The target was an RNA-binding protein from Cytophagales, or possibly one domain of it.

Target sequence: MLKSFNIEQKFNETNLINSWERVMGLAIAKRTTKIYIKDKKLYVHLSSAPLRHELNMSKNKILVLLAKEFGQPIVNEVILL

Starting minibinder: SEEEELKRELKERAEARVDILRINLKAALILGAKARRIPEEEQRRLEARFDRFMAENYDAIYDAFLEALLARARREREAAQQ

Co-folded model of the target and the binder:
Amino acid sequence: MLKSFNIEQKFNETNLINSWERVMGLAIAKRTTKIYIKDKKLYVHLSSAPLRHELNMSKNKILVLLAKEFGQPIVNEVILL
Amino acid sequence: SEEEELKRELKERAEARVDILRINLKAALILGAKARRIPEEEQRRLEARFDRFMAENYDAIYDAFLEALLARARREREAAQQ
């Protein structure tokens, strides 16, 4: 598990994409066009407006799963675009 | 065709809804385990059991979501033709 802030700087896009798929599943990962972390916020670009709307209803749950996946709360907000 | 594209879109939405359902239920499991101060090893076993349950029931859940989406789309198409 990743345990320090230096992990964000070592966390390349491929590792983030894999973690996102593990947390969210294949259906959502397939509709994710860009993903990155900036200032403790996870920015996720989605190719489907209906999916974006539904995921906005679950942001708190997504944060719970992300904290578990990363082993610590590297992000405190999810921004869906 | 329009019908084939709509059906493909609804299948994609059904797939996403299974994932969203799993996300919500797993978050509730994790939060509940933390509130009861369940040891991490036991929590990992509960999470694994949950993941297996979701995997084993994926098709049934997907079919239910797709059936509901198709029924709604049929009603909307009929309303639009009036």

Every structure and outcome here was computed, and none was measured in an experiment.

Trial 1 was N24H+A27M, in the binder's first helix. N24 had hydrogen-bonded to the target's S58 and rested against its K61, while A27 sat against target K61 and V64. Predicted affinity decreased sharply, and the variant had no reliable placement on the target. Methionine may have crowded a spot that fitted alanine, although this pair could not separate the two mutations.

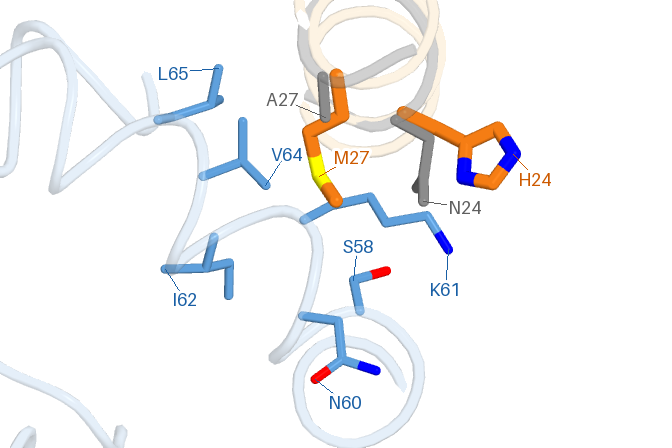
N24H+A27M laid onto the earlier pose near target S58, K61 and V64, with old side chains in gray, new ones in orange and target residues in blue. Dashes in these pictures mark polar contacts in a single prediction; the description keeps to bonds found in a majority of the models.

Trial 2, R22I, replaced a first-helix arginine that hydrogen-bonded to the backbone of target V23 and M24. Predicted affinity was essentially unchanged. Isoleucine made no lasting contact, and binder I20, I23 and N24 also lost contacts with target L55, K61 and S58, respectively. Apparently the arginine's bonds were dispensable, and we kept the starting design.

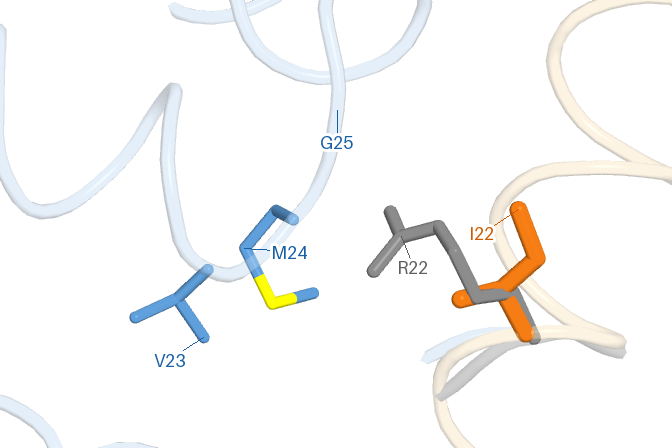
R22I beside target V23, M24 and G25.

Trial 3 combined E15T+E47D. Binder E15, in the first helix, had formed a salt bridge with target R31, and E47, in the second, had one with target K68. The result was a large decrease in predicted affinity, with no dependable pose. Threonine has no charge and aspartate has less reach than glutamate, so either bridge could have suffered.

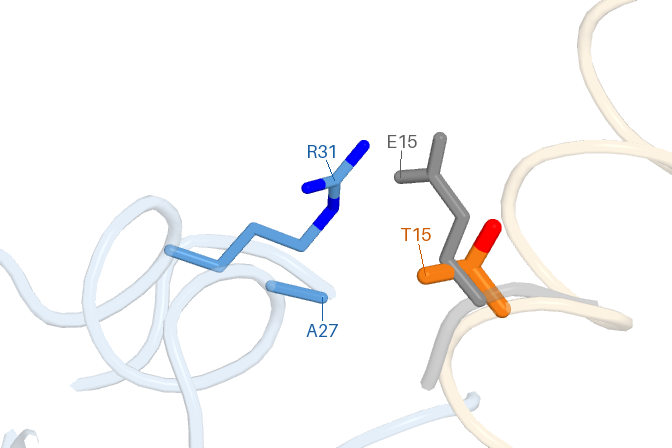
E15T with target A27 and R31.

In trial 4, K26R+A27P, the binder's K26 had leaned on target L65, and its A27 on target K61 and V64. Again predicted affinity decreased steeply, and the binder's position became uncertain. Proline lacks the backbone NH that a helix needs, which made it the likelier culprit, though the arginine was not tested alone.

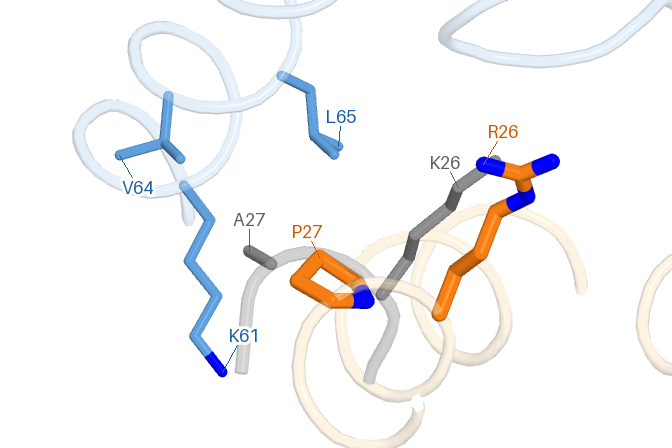
K26R+A27P near target K61, V64 and L65.

Trial 5 was A16M, at a first-helix alanine that only grazed target A27 and L51. Predicted affinity decreased. The binder took up a different pose, with M16 against target L65 and K68. The flexible methionine may have favored this other patch at the expense of the original arrangement.

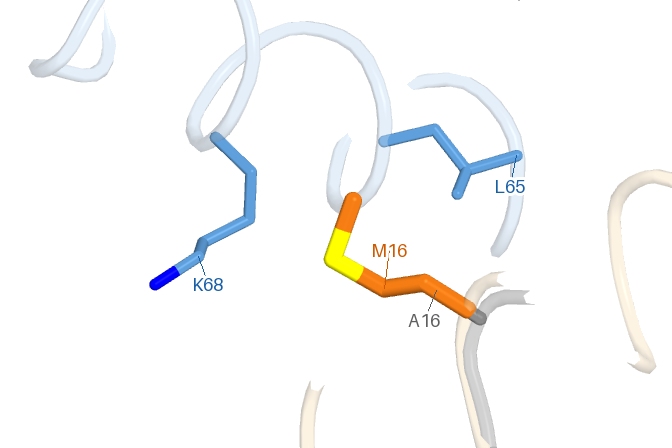
A16M near target L65 and K68, with the old binder laid onto the new pose.

With trial 6, A27R, we returned to the binder alanine lying against target K61 and V64. This single mutation decreased predicted affinity greatly and left no trustworthy pose. Arginine would bring bulk and a positive charge right beside the target's lysine. Together with the methionine and proline variants, this suggested a need for a small, helix-friendly residue.

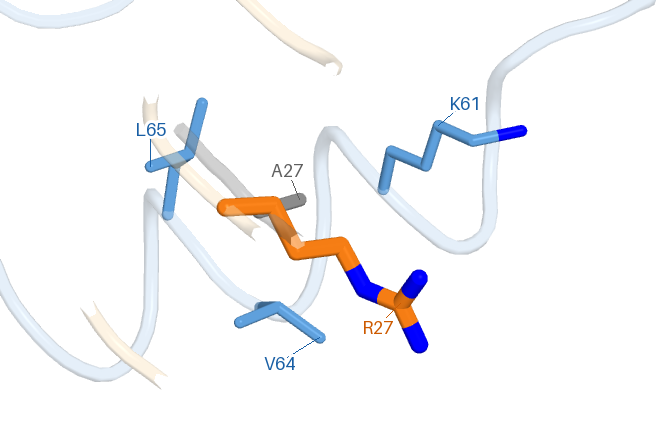
A27R facing target K61, V64 and L65.

Trial 7 was D19A+E47Q. Binder D19, in the first helix, had nestled against target G25 and I28 and hydrogen-bonded to the backbone of target A27, while E47 paired with target K68. A large decrease in predicted affinity followed, and the complex could not be modelled with confidence. Alanine's side chain cannot accept a hydrogen bond and glutamine cannot form a salt bridge, so either loss might have mattered.

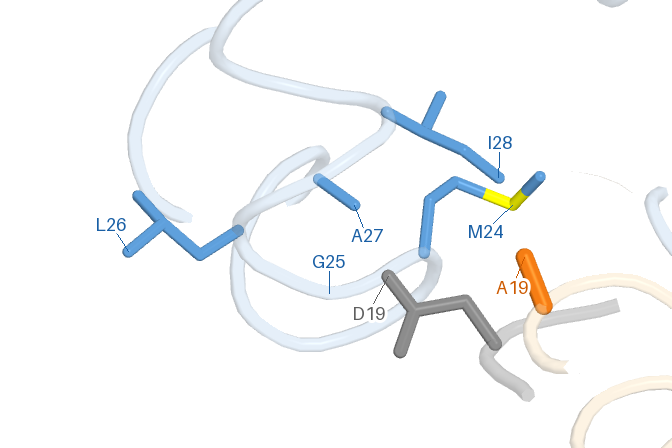
D19A beside the target stretch from M24 to I28.

Trial 8, D19F, changed only that aspartate, with its bond to the backbone of target A27. Predicted affinity decreased heavily, again without a credible pose. Aspartate is well suited to the exposed backbone NH groups at the start of a helix, and it probably capped the target helix after G25 in this way. A bulky phenyl ring could not do that job.

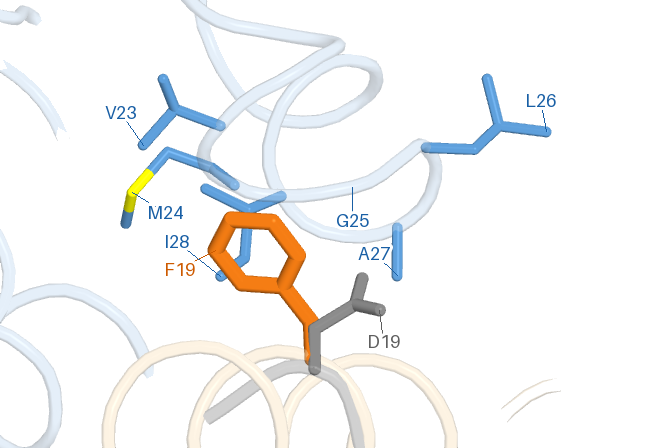
D19F laid onto the earlier pose, along target V23 to I28.

For trial 9, the mutations were E12G+I23L, both in the first helix. E12 had lain against target R31 and formed a salt bridge with it, and I23 had fitted among target M24, K61 and L65. The decrease in predicted affinity was large, and no clear placement emerged. Glycine removes the charge and tends to loosen a helix, while leucine branches differently from isoleucine, so either could have been responsible.

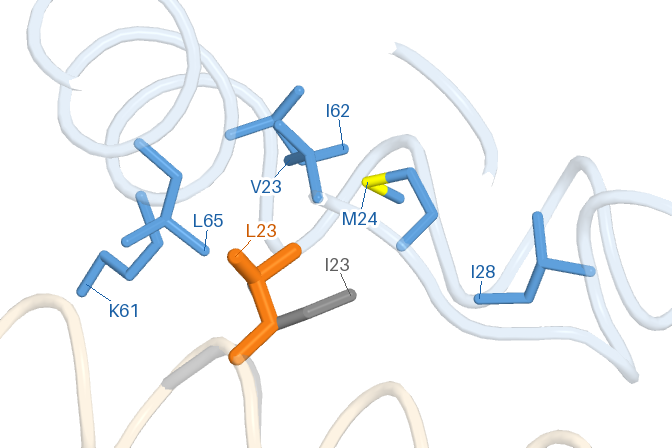
I23L laid onto the earlier pose, among target M24, K61 and L65.

Trial 10 paired R22L+N24D. Binder R22 had bonded to the backbone of target V23 and M24, and binder N24 had met target S58 and K61. Predicted affinity held about level. L22 had no consistent contact, but D24 kept the hydrogen bond to S58 and still lay against K61, probably because aspartate resembles asparagine in shape. The starting design remained the best design so far.

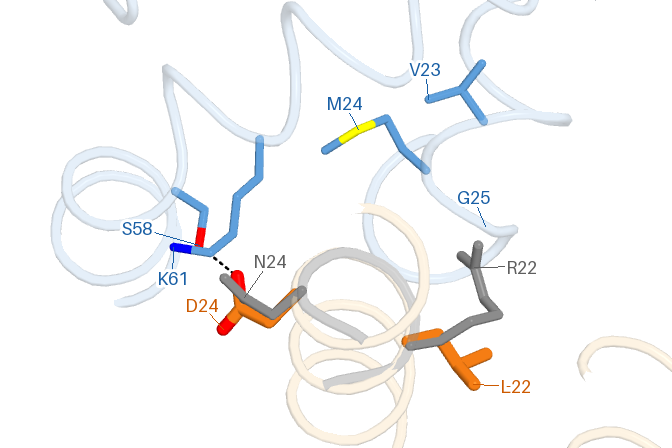
R22L+N24D with target V23, M24, S58 and K61.

Trial 11 was L31K, at a first-helix leucine touching target V64. Predicted affinity increased greatly, and this became the best design so far. The lysine touched the same valine, so the contacts did not explain the gain. One possibility is that its hydrocarbon stem preserved the packing while its charged tip suited a partly exposed position.

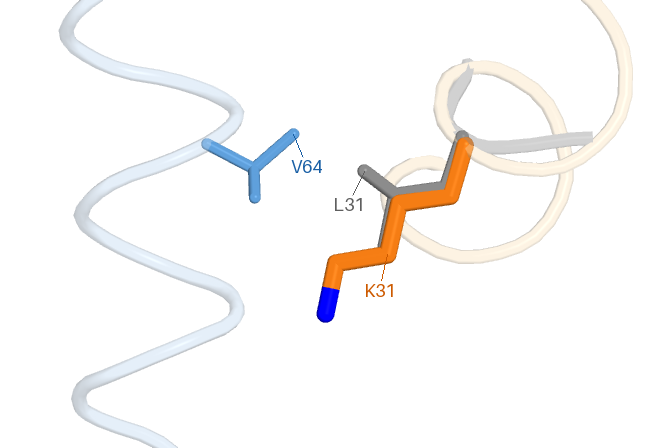
L31K next to target V64.

On that background, trial 12 introduced D19S+A27P. Binder D19 had been touching target M24, G25 and I28 and bonding to the backbone of target A27, while the binder's own A27 met target K61 and V64. Predicted affinity decreased by a wide margin. S19 still touched target I28 but bonded to the backbone of target M24 instead, and P27 only brushed target L65. Binder E9, E12 and R17 gained contacts with target P50, S48 and E54, but N24 lost its bond to target S58, and I30 and K31 came away from target V64. A weakened cap, a distorted helix or both could explain this.

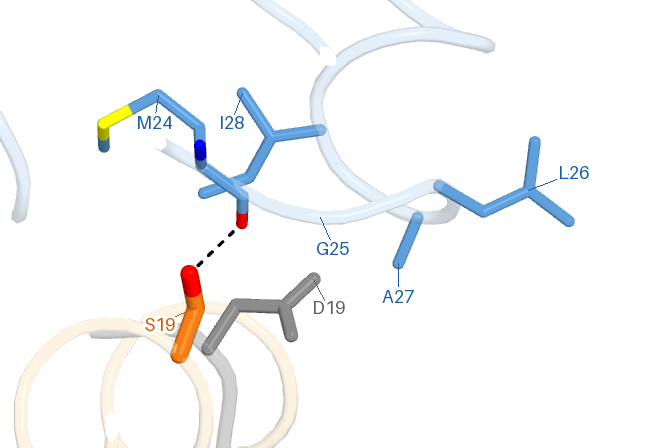
D19S alongside target M24 to I28.

Trial 13, R22M+E47K, replaced the binder arginine bonded to the backbone of target V23 and M24, and the glutamate that lay against target K68 in a salt bridge. Here the decrease in predicted affinity was severe. The pose changed, and neither new residue held a contact. Since other hydrophobic residues had been tolerated at position 22, the likelier cause was placing a lysine opposite the target's lysine.

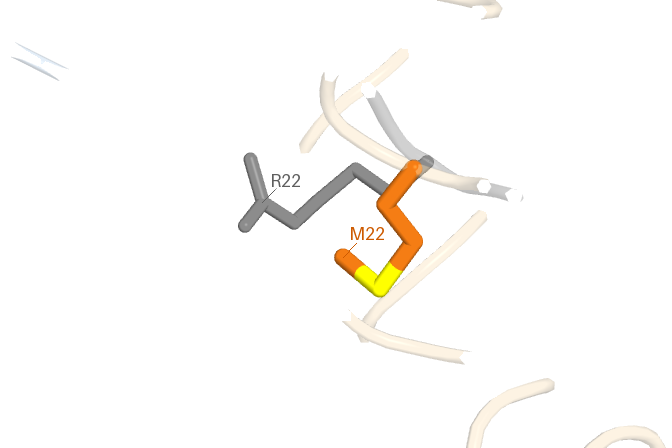
R22M, with the old binder laid onto the new pose and no target residue close enough to draw.

Trial 14 brought R13M+I23V to the first helix. R13 had only skimmed target P50, whereas I23 sat among target M24, K61 and L65. Predicted affinity increased, and we carried both mutations forward. M13 settled against target P50 and L51, V23 kept the isoleucine's partners, and binder R17 gained packing against target E54. Methionine may have suited that nonpolar patch, or the smaller valine may have eased the fit; the pair did not tell us which.

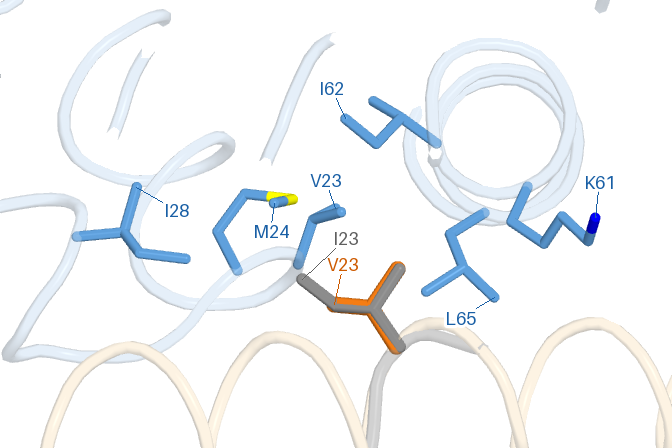
I23V among target M24, K61 and L65.

Trial 15 was N24H alone, at the binder asparagine that bonded to target S58 and touched K61. There was little change in predicted affinity, so the best design so far stayed. Histidine kept the hydrogen bond and lay against both residues, while binder R17 lost its packing on target E54. The position seemed to accept various hydrogen-bonding side chains, which pointed to A27M as the likelier problem in trial 1.

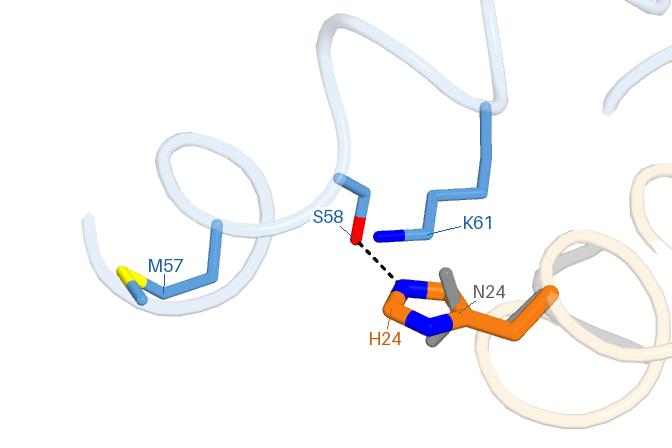
N24H near target M57, S58 and K61.

In trial 16, K11E+A16Y, both sites lay in the first helix. K11 had no regular target contact, and A16 lightly touched target A27, I28 and L51. An increase in predicted affinity made this the best design so far. Y16 rested against target P50 and L51 and hydrogen-bonded to the L51 backbone, while E11 stayed clear. Binder E15 gained a salt bridge to target K30 and D19 a bond to the backbone of target I28, although E47 lost its packing against target K68. Unlike methionine, tyrosine offers a rigid ring and a hydroxyl that may have anchored it here. The added negative charge could also have helped near this basic surface, so neither mutation could take sole credit.

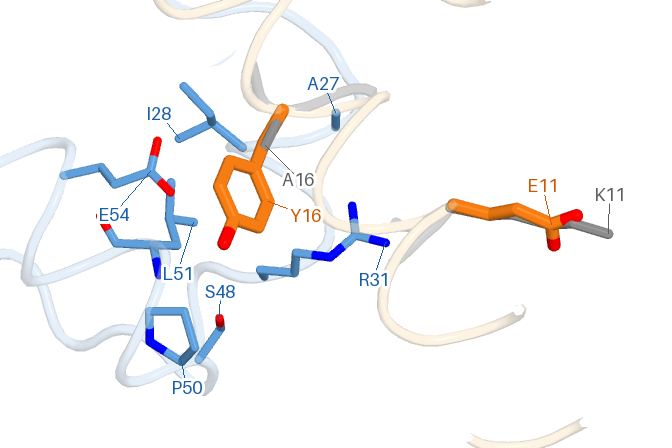
K11E+A16Y, with target residues including I28, R31, P50 and L51.

Trial 17, Q81N, shortened a glutamine at the end of the binder's second helix that had no sustained contact with the target. Predicted affinity stayed about the same. Asparagine made no contact either, which probably explained the lack of effect, and the mutation was not kept.

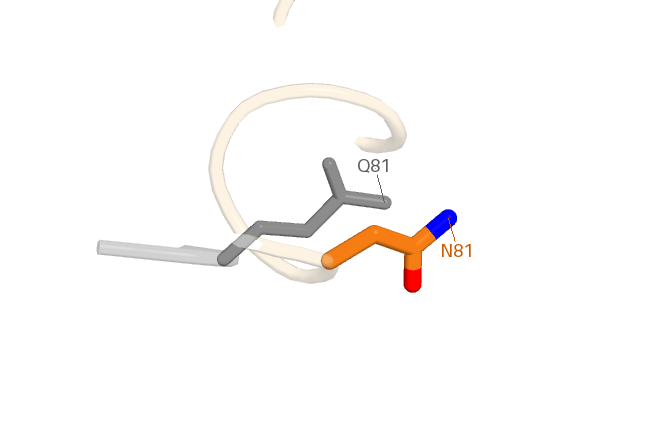
Q81N, with no target residue near enough to be drawn.

The best design overall came from trial 16 and carried K11E+R13M+A16Y+I23V+L31K. Its interface was modelled with confidence, and its predicted affinity had increased greatly over the start.

Final sequence: SEEEELKRELEEMAEYRVDILRVNLKAALIKGAKARRIPEEEQRRLEARFDRFMAENYDAIYDAFLEALLARARREREAAQQ

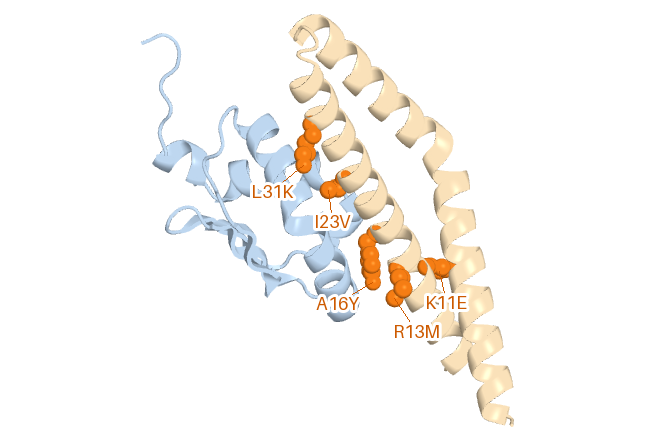
The final complex, with the target in pale blue, the binder in pale orange and side chains that differ from the start as orange spheres.

So what did this target want? The predictions favored one binder helix carrying nearly the whole interface, with aspartate at position 19 bonding to the backbone of target A27 and I28, and alanine at 27 against target K61 and V64. Nonpolar packing came from binder I20 on target L55, V23 among target M24, K61 and L65, and I30 on target V64. The predictions also favored lysine over leucine at binder position 31 and, with the caution due to paired mutations, tyrosine at 16 against target P50 and L51.

Around that core, the modelled interface matched charges: binder E12 and E15 with target R31, E15 also with target K30, binder R17 with target E54, and binder E47 with target K68. Binder position 24 accepted asparagine, aspartate or histidine opposite target S58, and position 22 could do without its arginine. The predictions argued against replacing binder D19, putting bulk or proline at 27, or using methionine at 16. Every variant that altered E12, E15 or E47 also had much lower predicted affinity, though always with a second mutation present, so those glutamates looked safest left in place.